# Side chain by side chain: a minibinder against an Arachis Bet v I/major latex protein domain

The surface this binder covers is an exposed β-strand and the helix that runs beside it. The strand offers backbone groups for hydrogen bonding, hydrophobic side chains line the seam between strand and helix, and glutamates and lysines lie around them. The target is a Bet v I/Major latex protein domain-containing protein from Arachis, and the sequence used here may be a single domain of it.

Target sequence: MAISGKISVEVVIQVPASKFFHILAKEFHNIQNICERVHGANLHQGDDWHSTDSVKNWTCLVDGKVITCKEKIEAIDEEKKLIKYSLFDGDIGQNYKLFKCNVQVTETNNESASVKWTIEYEKITEDVKTPYGYLEFLEKGTVEVGDHLQKA

The starting design is a 94-residue minibinder: GEEIRTLRIFFPPSPDGTRNYTVRFRIEFPESAYRKFLRVWAAYNAGRFDEVARLLKDDDELFGLLIFAARRAPGDPALVERNIERVRREIEAL

Backbone model:
């Protein structure tokens, strides 16, 4: 039977929350130039990376393997600094009936932010792994974006 | 139905600098799995790998969680990998 679950990781980084969120909301098309585990990212459908109308193709290194998937933004709340994503097709669609991800960026002080990624999933079968590798991908990517922003 | 419990794991920056940030994990699972993981984690940190193996026999999900947590806990990464392999071998011997 299918197994559903919810896992999250929260990383505190030494950059302002607004700067980190700006990358996600306005400059995400550049993420492959920042994060080493992003091998490729391109539009599949639409012409605006940061709208709910666009579908993106991803090629990423997860658990030591190159995986592919599609991603669509379901909602953006700029005031709360929250983005909700749906992931599907490719390796994701082969293993999960549902794979939702969200990010909440929260100011901890003027110079630092808490970045929380949550994965909500439903496995196709019981022998599918809990997506800890995807959570690790998000953790490491968050750190890389933070490091990138500190150099700017 | 079984009550859902939340495991919260906190890791400060590692002393050796391989991770220079604070990370927190939250994982929701049934009460029975939560209590079992607490026993596994305690036995693992006590070096009782034969007990860990008996607890994790036929439980690939909790073994995956142990690996995930152990790799982020403070300590020598090489020792962590040896301990994980020790647990894997002990399970196979059962």
């Amino acid at each position: 039977m299918a197994i559903s679950g919810k896992i999250s990781v929260e990383v505190v980084i030494q950059v302002p929350a607004s700067k980190f969120f700006h990358i996600l909301a306005k400059e995400f098309h550049n993420i492959q130039n920042i994060c080493e585990r992003v091998h490729g990212a391109n539009l599949h459908q639409g012409d605006d990376w940061h709208s709910t109308d666009s579908v993106k193709n991803w090629t990423c290194l997860v658990d030591g393997k190159v995986i592919t998937c599609k991603e669509k933004i379901e909602a953006i709340d700029e005031e709360k600094k929250l983005i909700k994503y749906s992931l599907f097709d490719g390796d994701i669609g082969q293993n999960y009936k549902l794979f939702k991800c969200n990010v909440q960026v929260t100011e901890t002080n003027n110079e630092s932010a808490s970045v929380k990624w949550t994965i909500e999933y439903e496995k196709i079968t019981e022998d599918v792994k809990t997506p800890y590798g995807y959570l690790e991908f998000l953790e490491k990517g968050t750190v890389e974006v933070g490091d990138h922003l500190q150099k700017a | 139905g079984e009550e859902i419990r939340t495991l919260r794991i906190f890791f400060p920056p590692s002393p050796d600098g391989t991770r220079n940030y604070t990370v927190r994990f939250r994982i929701e699972f049934p009460e029975s799995a939560y209590r079992k993981f607490l026993r596994v984690w305690a036995a693992y940190n006590a070096g009782r790998f034969d007990e860990v193996a008996r607890l994790l026999k036929d439980d690939d999900e909790l073994f995956g969680l142990l690996i995930f947590a152990a790799r982020r806990a403070p300590g020598d990464p090489a020792l962590v990998e040896r301990n994980i392999e020790r647990v894997r071998r002990e399970i196979e011997a059962l």

The binder meets the target with its second strand, the loop leading into that strand, and its third helix. In the ranked series of variants below, each trial makes one substitution in the best design so far and is compared with that design. All structures and outcomes here are computed, and none is measured in an assay.

## 1. Y21W

The substitution modeled here is Y21W, and it appears to impair binding. The binder's Tyr21 sits in the loop, rests against the target's Val11, Glu139 and Val143, and hydrogen bonds to Glu139. Tryptophan is larger and has no hydroxyl, so it may fit poorly, but the variant cannot be placed reliably enough to tell. Tyr21 stays.

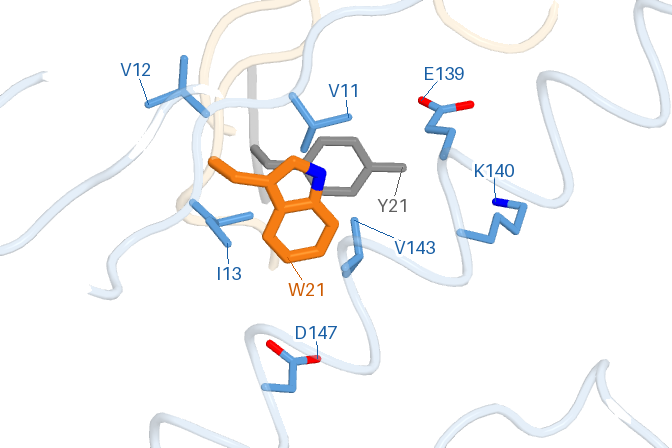
Y21W, with the old side chain in gray, the new one in orange and target residues, including Val11, Glu139 and Val143, in blue. Each close-up shows one of several predicted models, with close polar atoms joined by dashes; some don't hold up in repeat predictions, and the text doesn't count them.

## 2. R24P

Relative to the best design so far, R24P makes the predicted interaction much weaker. Arg24, in the binder's second strand, shares a backbone hydrogen bond with the target's Glu10, and with proline there is no dependable bound structure. Proline lacks an amide hydrogen and constrains the backbone, which probably disrupts the pairing of the strands. The substitution is dropped.

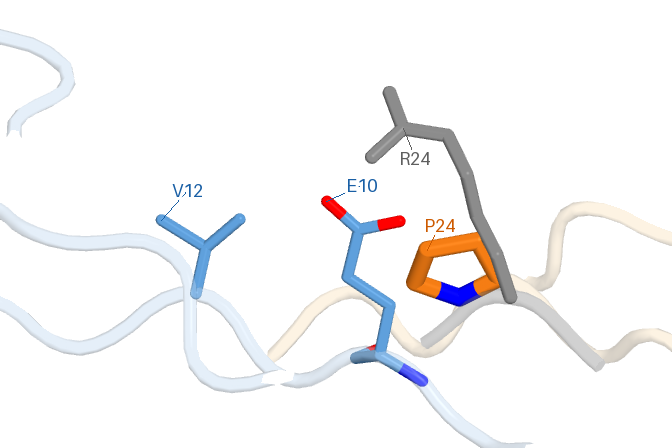
R24P beside the target's Glu10 and Val12.

## 3. R72N

Swapped into the starting design, R72N is predicted to weaken binding. From the binder's third helix, Arg72 lies against the target's Glu136 and forms salt bridges with it and with Glu139. Asparagine is neutral and a poor helix former, but the variant's position on the target is uncertain, so neither property can be singled out as the cause. The starting design stands.

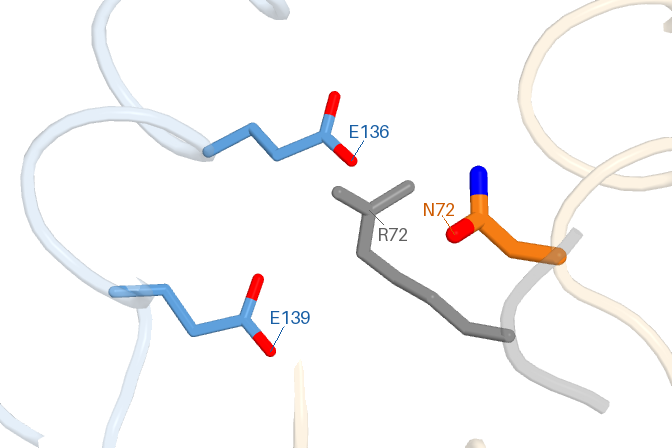
R72N with the target's Glu136 and Glu139.

## 4. E61D

What E61D does to predicted binding is improve it greatly. Glu61, in the binder's third helix, forms a salt bridge with the target's Lys123 and a hydrogen bond with Thr130. Aspartate keeps both, adds a hydrogen bond to the Thr130 backbone, and nestles against the target's Met1 and Thr130. Elsewhere, the binder's Phe25 shifts from the target's Val9 to Tyr132.

Being one methylene shorter seems to put the same charge where it fits the target's loop more closely. E61D is carried forward.

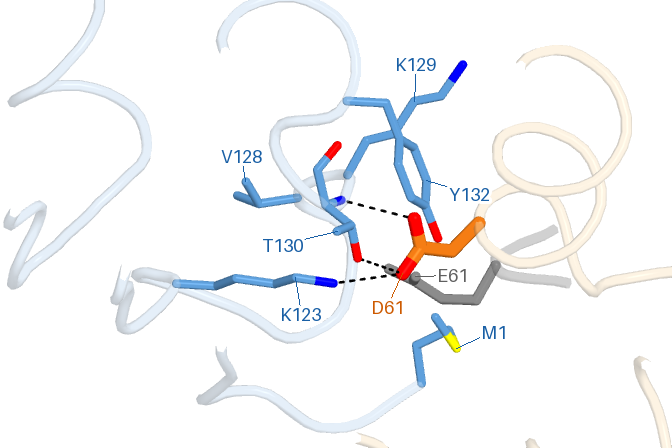
E61D among target residues including Met1, Lys123, Thr130 and Tyr132.

## 5. D61G

The D61G variant is expected to bind far worse than the best design so far. Glycine gives up the salt bridge to the target's Lys123 and the hydrogen bonds to Thr130, and only grazes Met1 and Tyr132. Losing the carboxylate is the likely cause, and glycine's flexibility may also loosen the binder's helix. Asp61 stays.

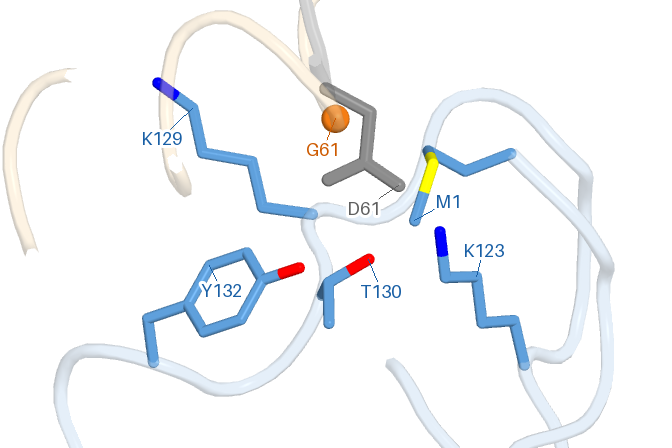
D61G with the target's Met1, Lys123, Thr130 and Tyr132.

## 6. F68L

This trial models F68L, which appears to leave binding about the same. Phe68, in the binder's third helix, leans on the target's Glu136, while leucine only brushes Tyr132 and Glu136. Meanwhile the binder's Thr22 gains packing and a backbone hydrogen bond with the target's Val12, which may offset the loss. With no clear gain, Phe68 is kept.

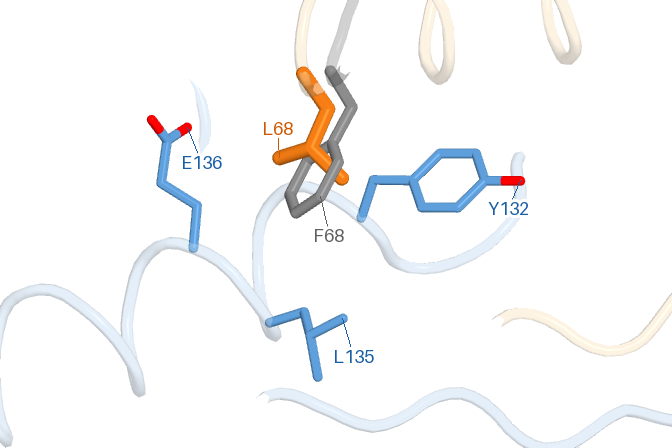
F68L next to the target's Tyr132, Leu135 and Glu136.

## 7. V23N

Compared with the best design so far, V23N makes the computed interaction far weaker. The binder's Val23 sits in the second strand against the target's Val11 and Glu139, and the asparagine variant has no trustworthy placement. Valine is nonpolar and β-branched, so a polar replacement plausibly costs both packing and strand stability. Val23 remains.

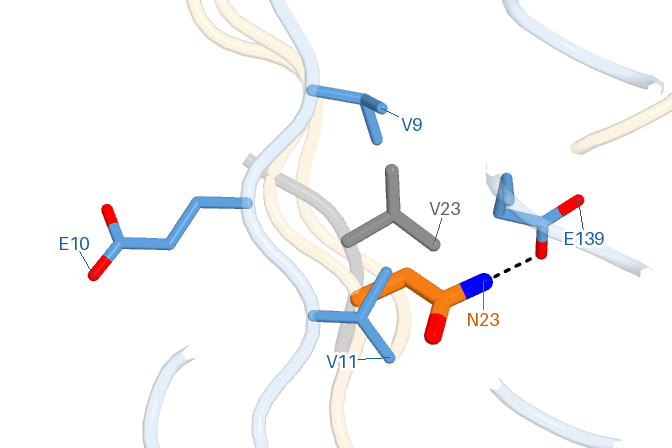
V23N with the target's Val9, Glu10, Val11 and Glu139.

## 8. R19M

Introduced into the best design so far, R19M sharply impairs predicted binding. Arg19, in the binder's loop, only skims the target's Glu139, and methionine makes no lasting contact, which hardly explains so large a drop. The effect may be indirect, since the binder's nearby Tyr21 loses its packing and hydrogen bond with Glu139. Arg19 is retained.

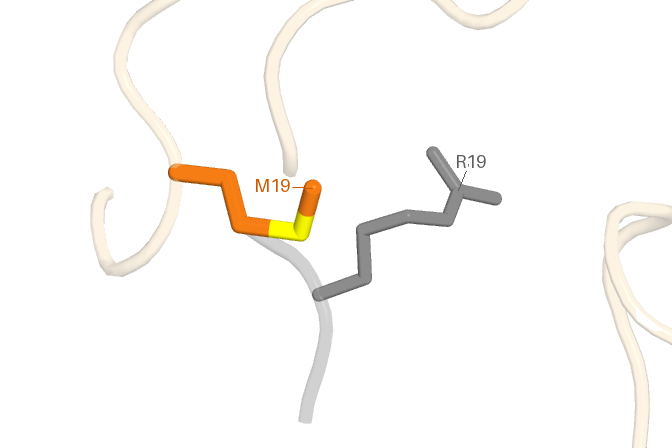
R19M, with the old binder laid onto the new pose and no target residue close enough to draw.

## 9. R24E

The predicted effect of R24E is to reduce binding. The backbone hydrogen bond to the target's Glu10 survives, but the binder now holds a negative side chain close to that glutamate. Repulsion is a reasonable explanation, though other contacts shift too, and the binder's Asp61 no longer packs against the target's Thr130. Arg24 stays.

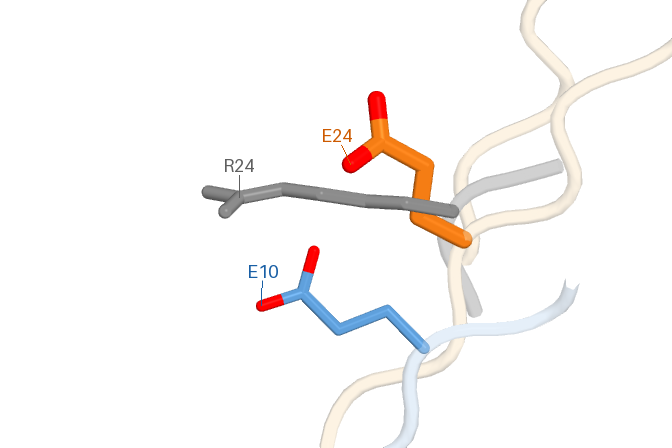
R24E beside the target's Glu10.

## 10. E28P

The E28P variant is predicted to bind much worse. The binder's Glu28 pairs its backbone with the target's Lys6, and the proline variant yields no reliable complex. As at binder position 24, proline probably interferes with the extended backbone that strand pairing needs. The substitution is set aside.

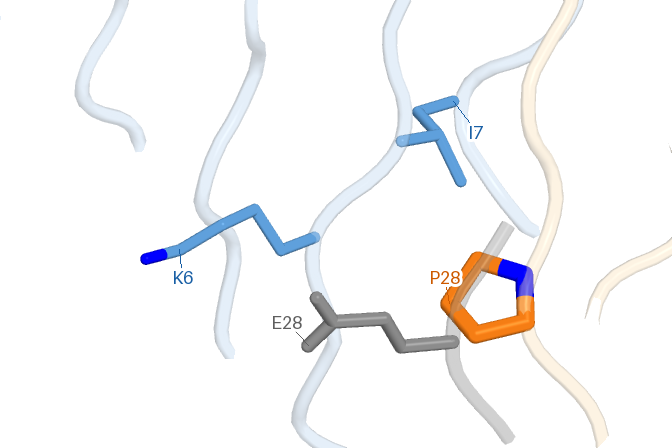
E28P with the target's Lys6 and Ile7.

## 11. F25I

Here the modeled substitution is F25I, and it appears to weaken binding. In the best design so far, Phe25 reaches from the binder's strand to Tyr132 and Leu135 on the target's helix. Isoleucine makes only a glancing contact with the target's Ser8. In this setting the shorter side chain seems to give up useful packing, and Phe25 is kept.

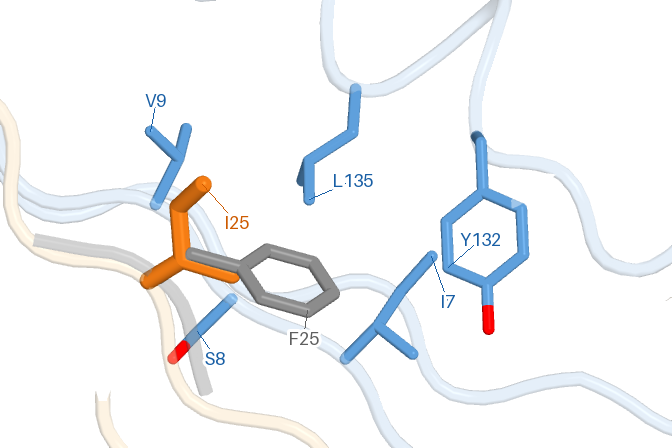
F25I with the target's Ile7, Ser8, Val9, Tyr132 and Leu135.

## 12. D61S

Relative to the best design so far, D61S makes the predicted interaction weaker. The salt bridge to the target's Lys123 and the hydrogen bonds to Thr130 give way to a backbone hydrogen bond with Tyr132. Together with the glutamate and glycine variants, this suggests that the site rewards a negative charge at aspartate's length. Asp61 remains.

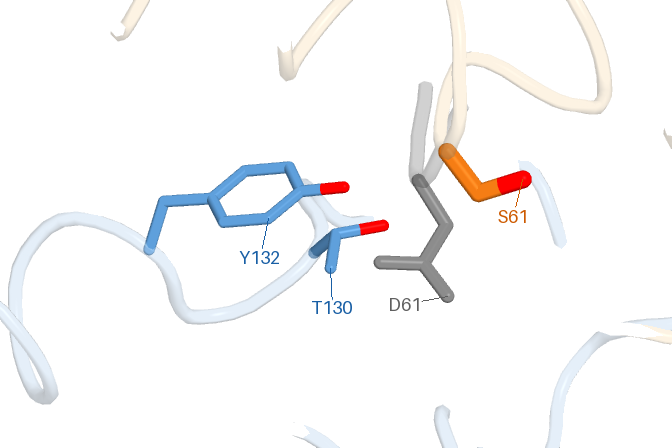
D61S near the target's Thr130 and Tyr132, with the old binder laid onto the new pose.

## 13. Y21F

Swapped into the best design so far, Y21F greatly impairs computed binding. Phenylalanine still sits against the target's Val11 and Val143, but it loses tyrosine's hydrogen bond and packing with Glu139. The two side chains differ only by a hydroxyl, so that polar link appears to matter in this design. Tyr21 stays.

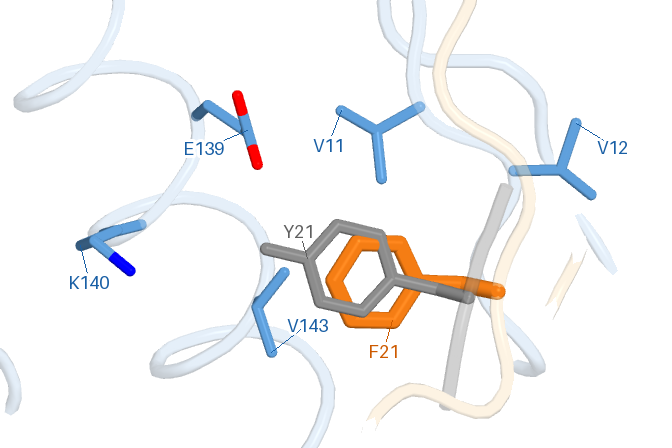
Y21F among target residues including Val11, Glu139 and Val143.

## 14. R72S

What R72S does to modeled binding is improve it. Arginine's salt bridges with the target's Glu136 and Glu139 are replaced by a hydrogen bond from serine to Glu139. The binder's Tyr21 lets go of Glu139 and picks up the target's Ile13, while the binder's Thr22 gains packing and a backbone hydrogen bond with the target's Val12.

A small side chain may let the binder settle along the strand while taking over Tyr21's link to Glu139. Asparagine fares worse in trial 3, but that design also has Glu61, so the two replacements cannot be compared directly. The best design so far becomes E61D+R72S.

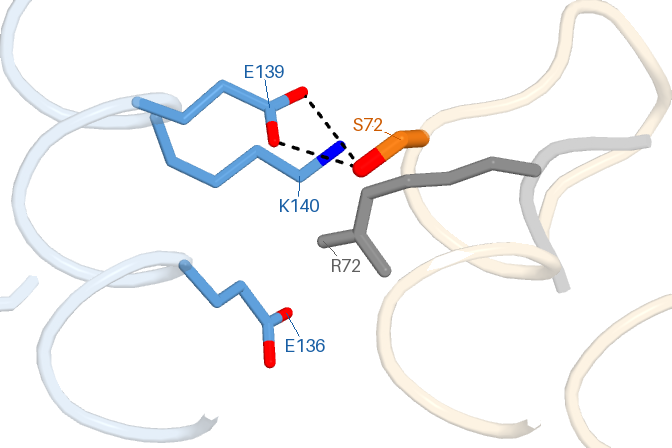
R72S with the target's Glu136, Glu139 and Lys140.

## 15. F25I

Made in E61D+R72S, the F25I variant is expected to bind better. Phe25 now rests on the target's Val9, having already lost Tyr132. Isoleucine only lightly meets the target's Ser8 and Val9, but the binder's Phe68 gains packing against Tyr132, while its Thr22 loses packing against the target's Val12.

The same substitution is unfavorable in trial 11, and the two backgrounds differ only by R72S. Perhaps the ring is dispensable once it has left Tyr132, and removing it makes room for Phe68. F25I is carried forward.

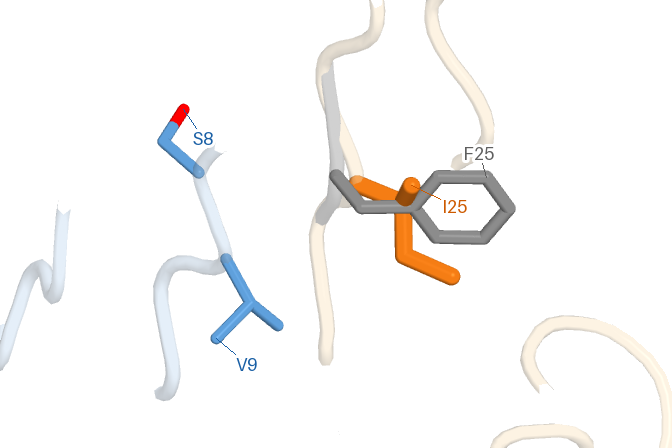
F25I beside the target's Ser8 and Val9.

## 16. D60N

The substitution modeled in this case is D60N, and binding appears essentially unaffected. Asp60, in the binder's third helix, has only a marginal contact with the target's Lys129, and asparagine has no consistent partner. This charge seems to contribute little, unlike that of the neighboring Asp61. Asp60 is left in place.

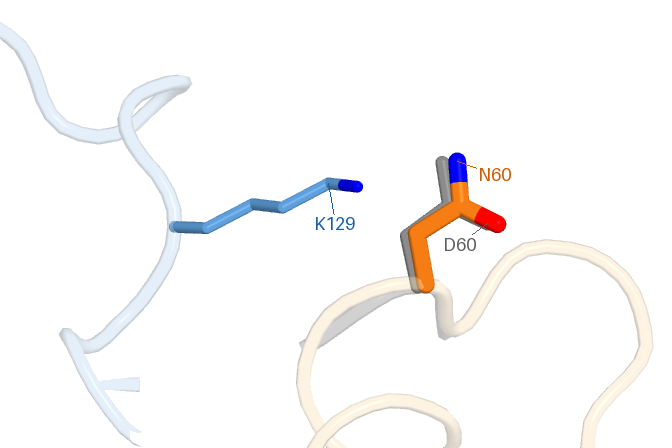
D60N near the target's Lys129.

## 17. N20P

Against the best design so far, N20P makes the predicted interaction much weaker. Asn20, in the binder's loop, lies against the target's Gln14. Proline holds no stable contact, and the binder's Tyr21 loses its packing with the target's Ile13. The rigid ring probably reshapes the loop that positions the tyrosine. Asn20 stays.

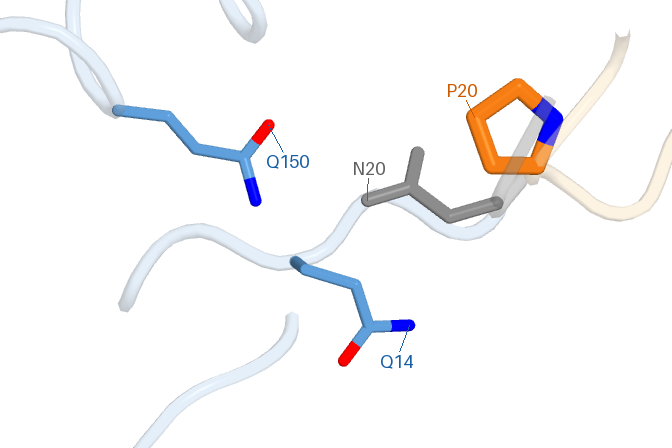
N20P with the target's Gln14 and Gln150.

## 18. R26E

Placed in the best design so far, R26E does not appreciably alter predicted binding. Either residue in the binder's strand makes a backbone hydrogen bond with the target's Ser8, and glutamate adds a salt bridge to the target's Lys116. Surface salt bridges compete with water and often add little, which may be the case here. Arg26 is kept.

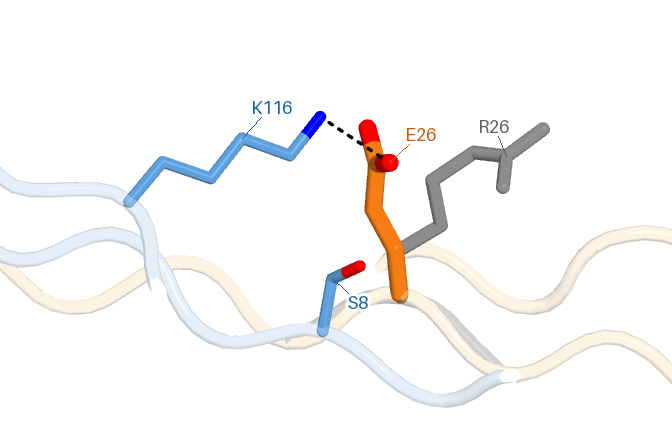
R26E with the target's Ser8 and Lys116.

## The final design

The best design overall is F25I+E61D+R72S. It is predicted to bind far better than the start, and its interface is modeled with confidence.

Final sequence: GEEIRTLRIFFPPSPDGTRNYTVRIRIEFPESAYRKFLRVWAAYNAGRFDEVARLLKDDDDLFGLLIFAARSAPGDPALVERNIERVRREIEAL

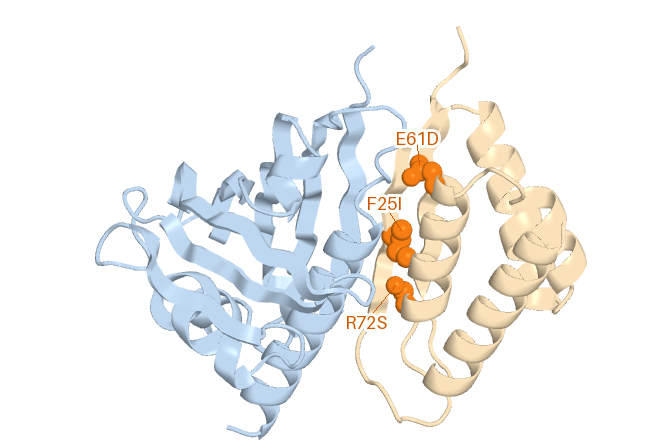
The whole final complex, with the target in pale blue, the binder in pale orange and the side chains of F25I+E61D+R72S as orange spheres.

## What this target wants from a binder

The predictions favor a strand that pairs with the target's exposed strand, with the backbones of binder Thr22, Arg24 and Arg26 bonded to target Val12, Glu10 and Ser8. Nonpolar side chains fill in between: binder Val23 against target Glu139, and binder Ile27 against target Ile7 and Tyr132. Arginine is preferred at binder position 24, where it forms a salt bridge with Glu10 in the final design, while position 26 accepts either charge.

On the binder's helix, the clearest preference is aspartate at position 61, which engages the target's Lys123 and Thr130. With that in place, serine is favored over arginine at 72, and isoleucine outranks phenylalanine at 25 only in the design that has this serine. Binder Leu65 and Phe68 cover the target's Tyr132, and binder Arg71 forms salt bridges with target Asp63 and Glu136, though positions 27, 65 and 71 are untested. In the binder's loop, the predictions favor keeping Arg19, Asn20 and Tyr21, with the tyrosine against the target's Val11, Ile13 and Val143.

In the binder, they disfavor proline in the pairing strand or the loop before it, a negative charge facing the target's Glu10, asparagine at 23, tryptophan or phenylalanine at 21, and loss of the carboxylate at 61.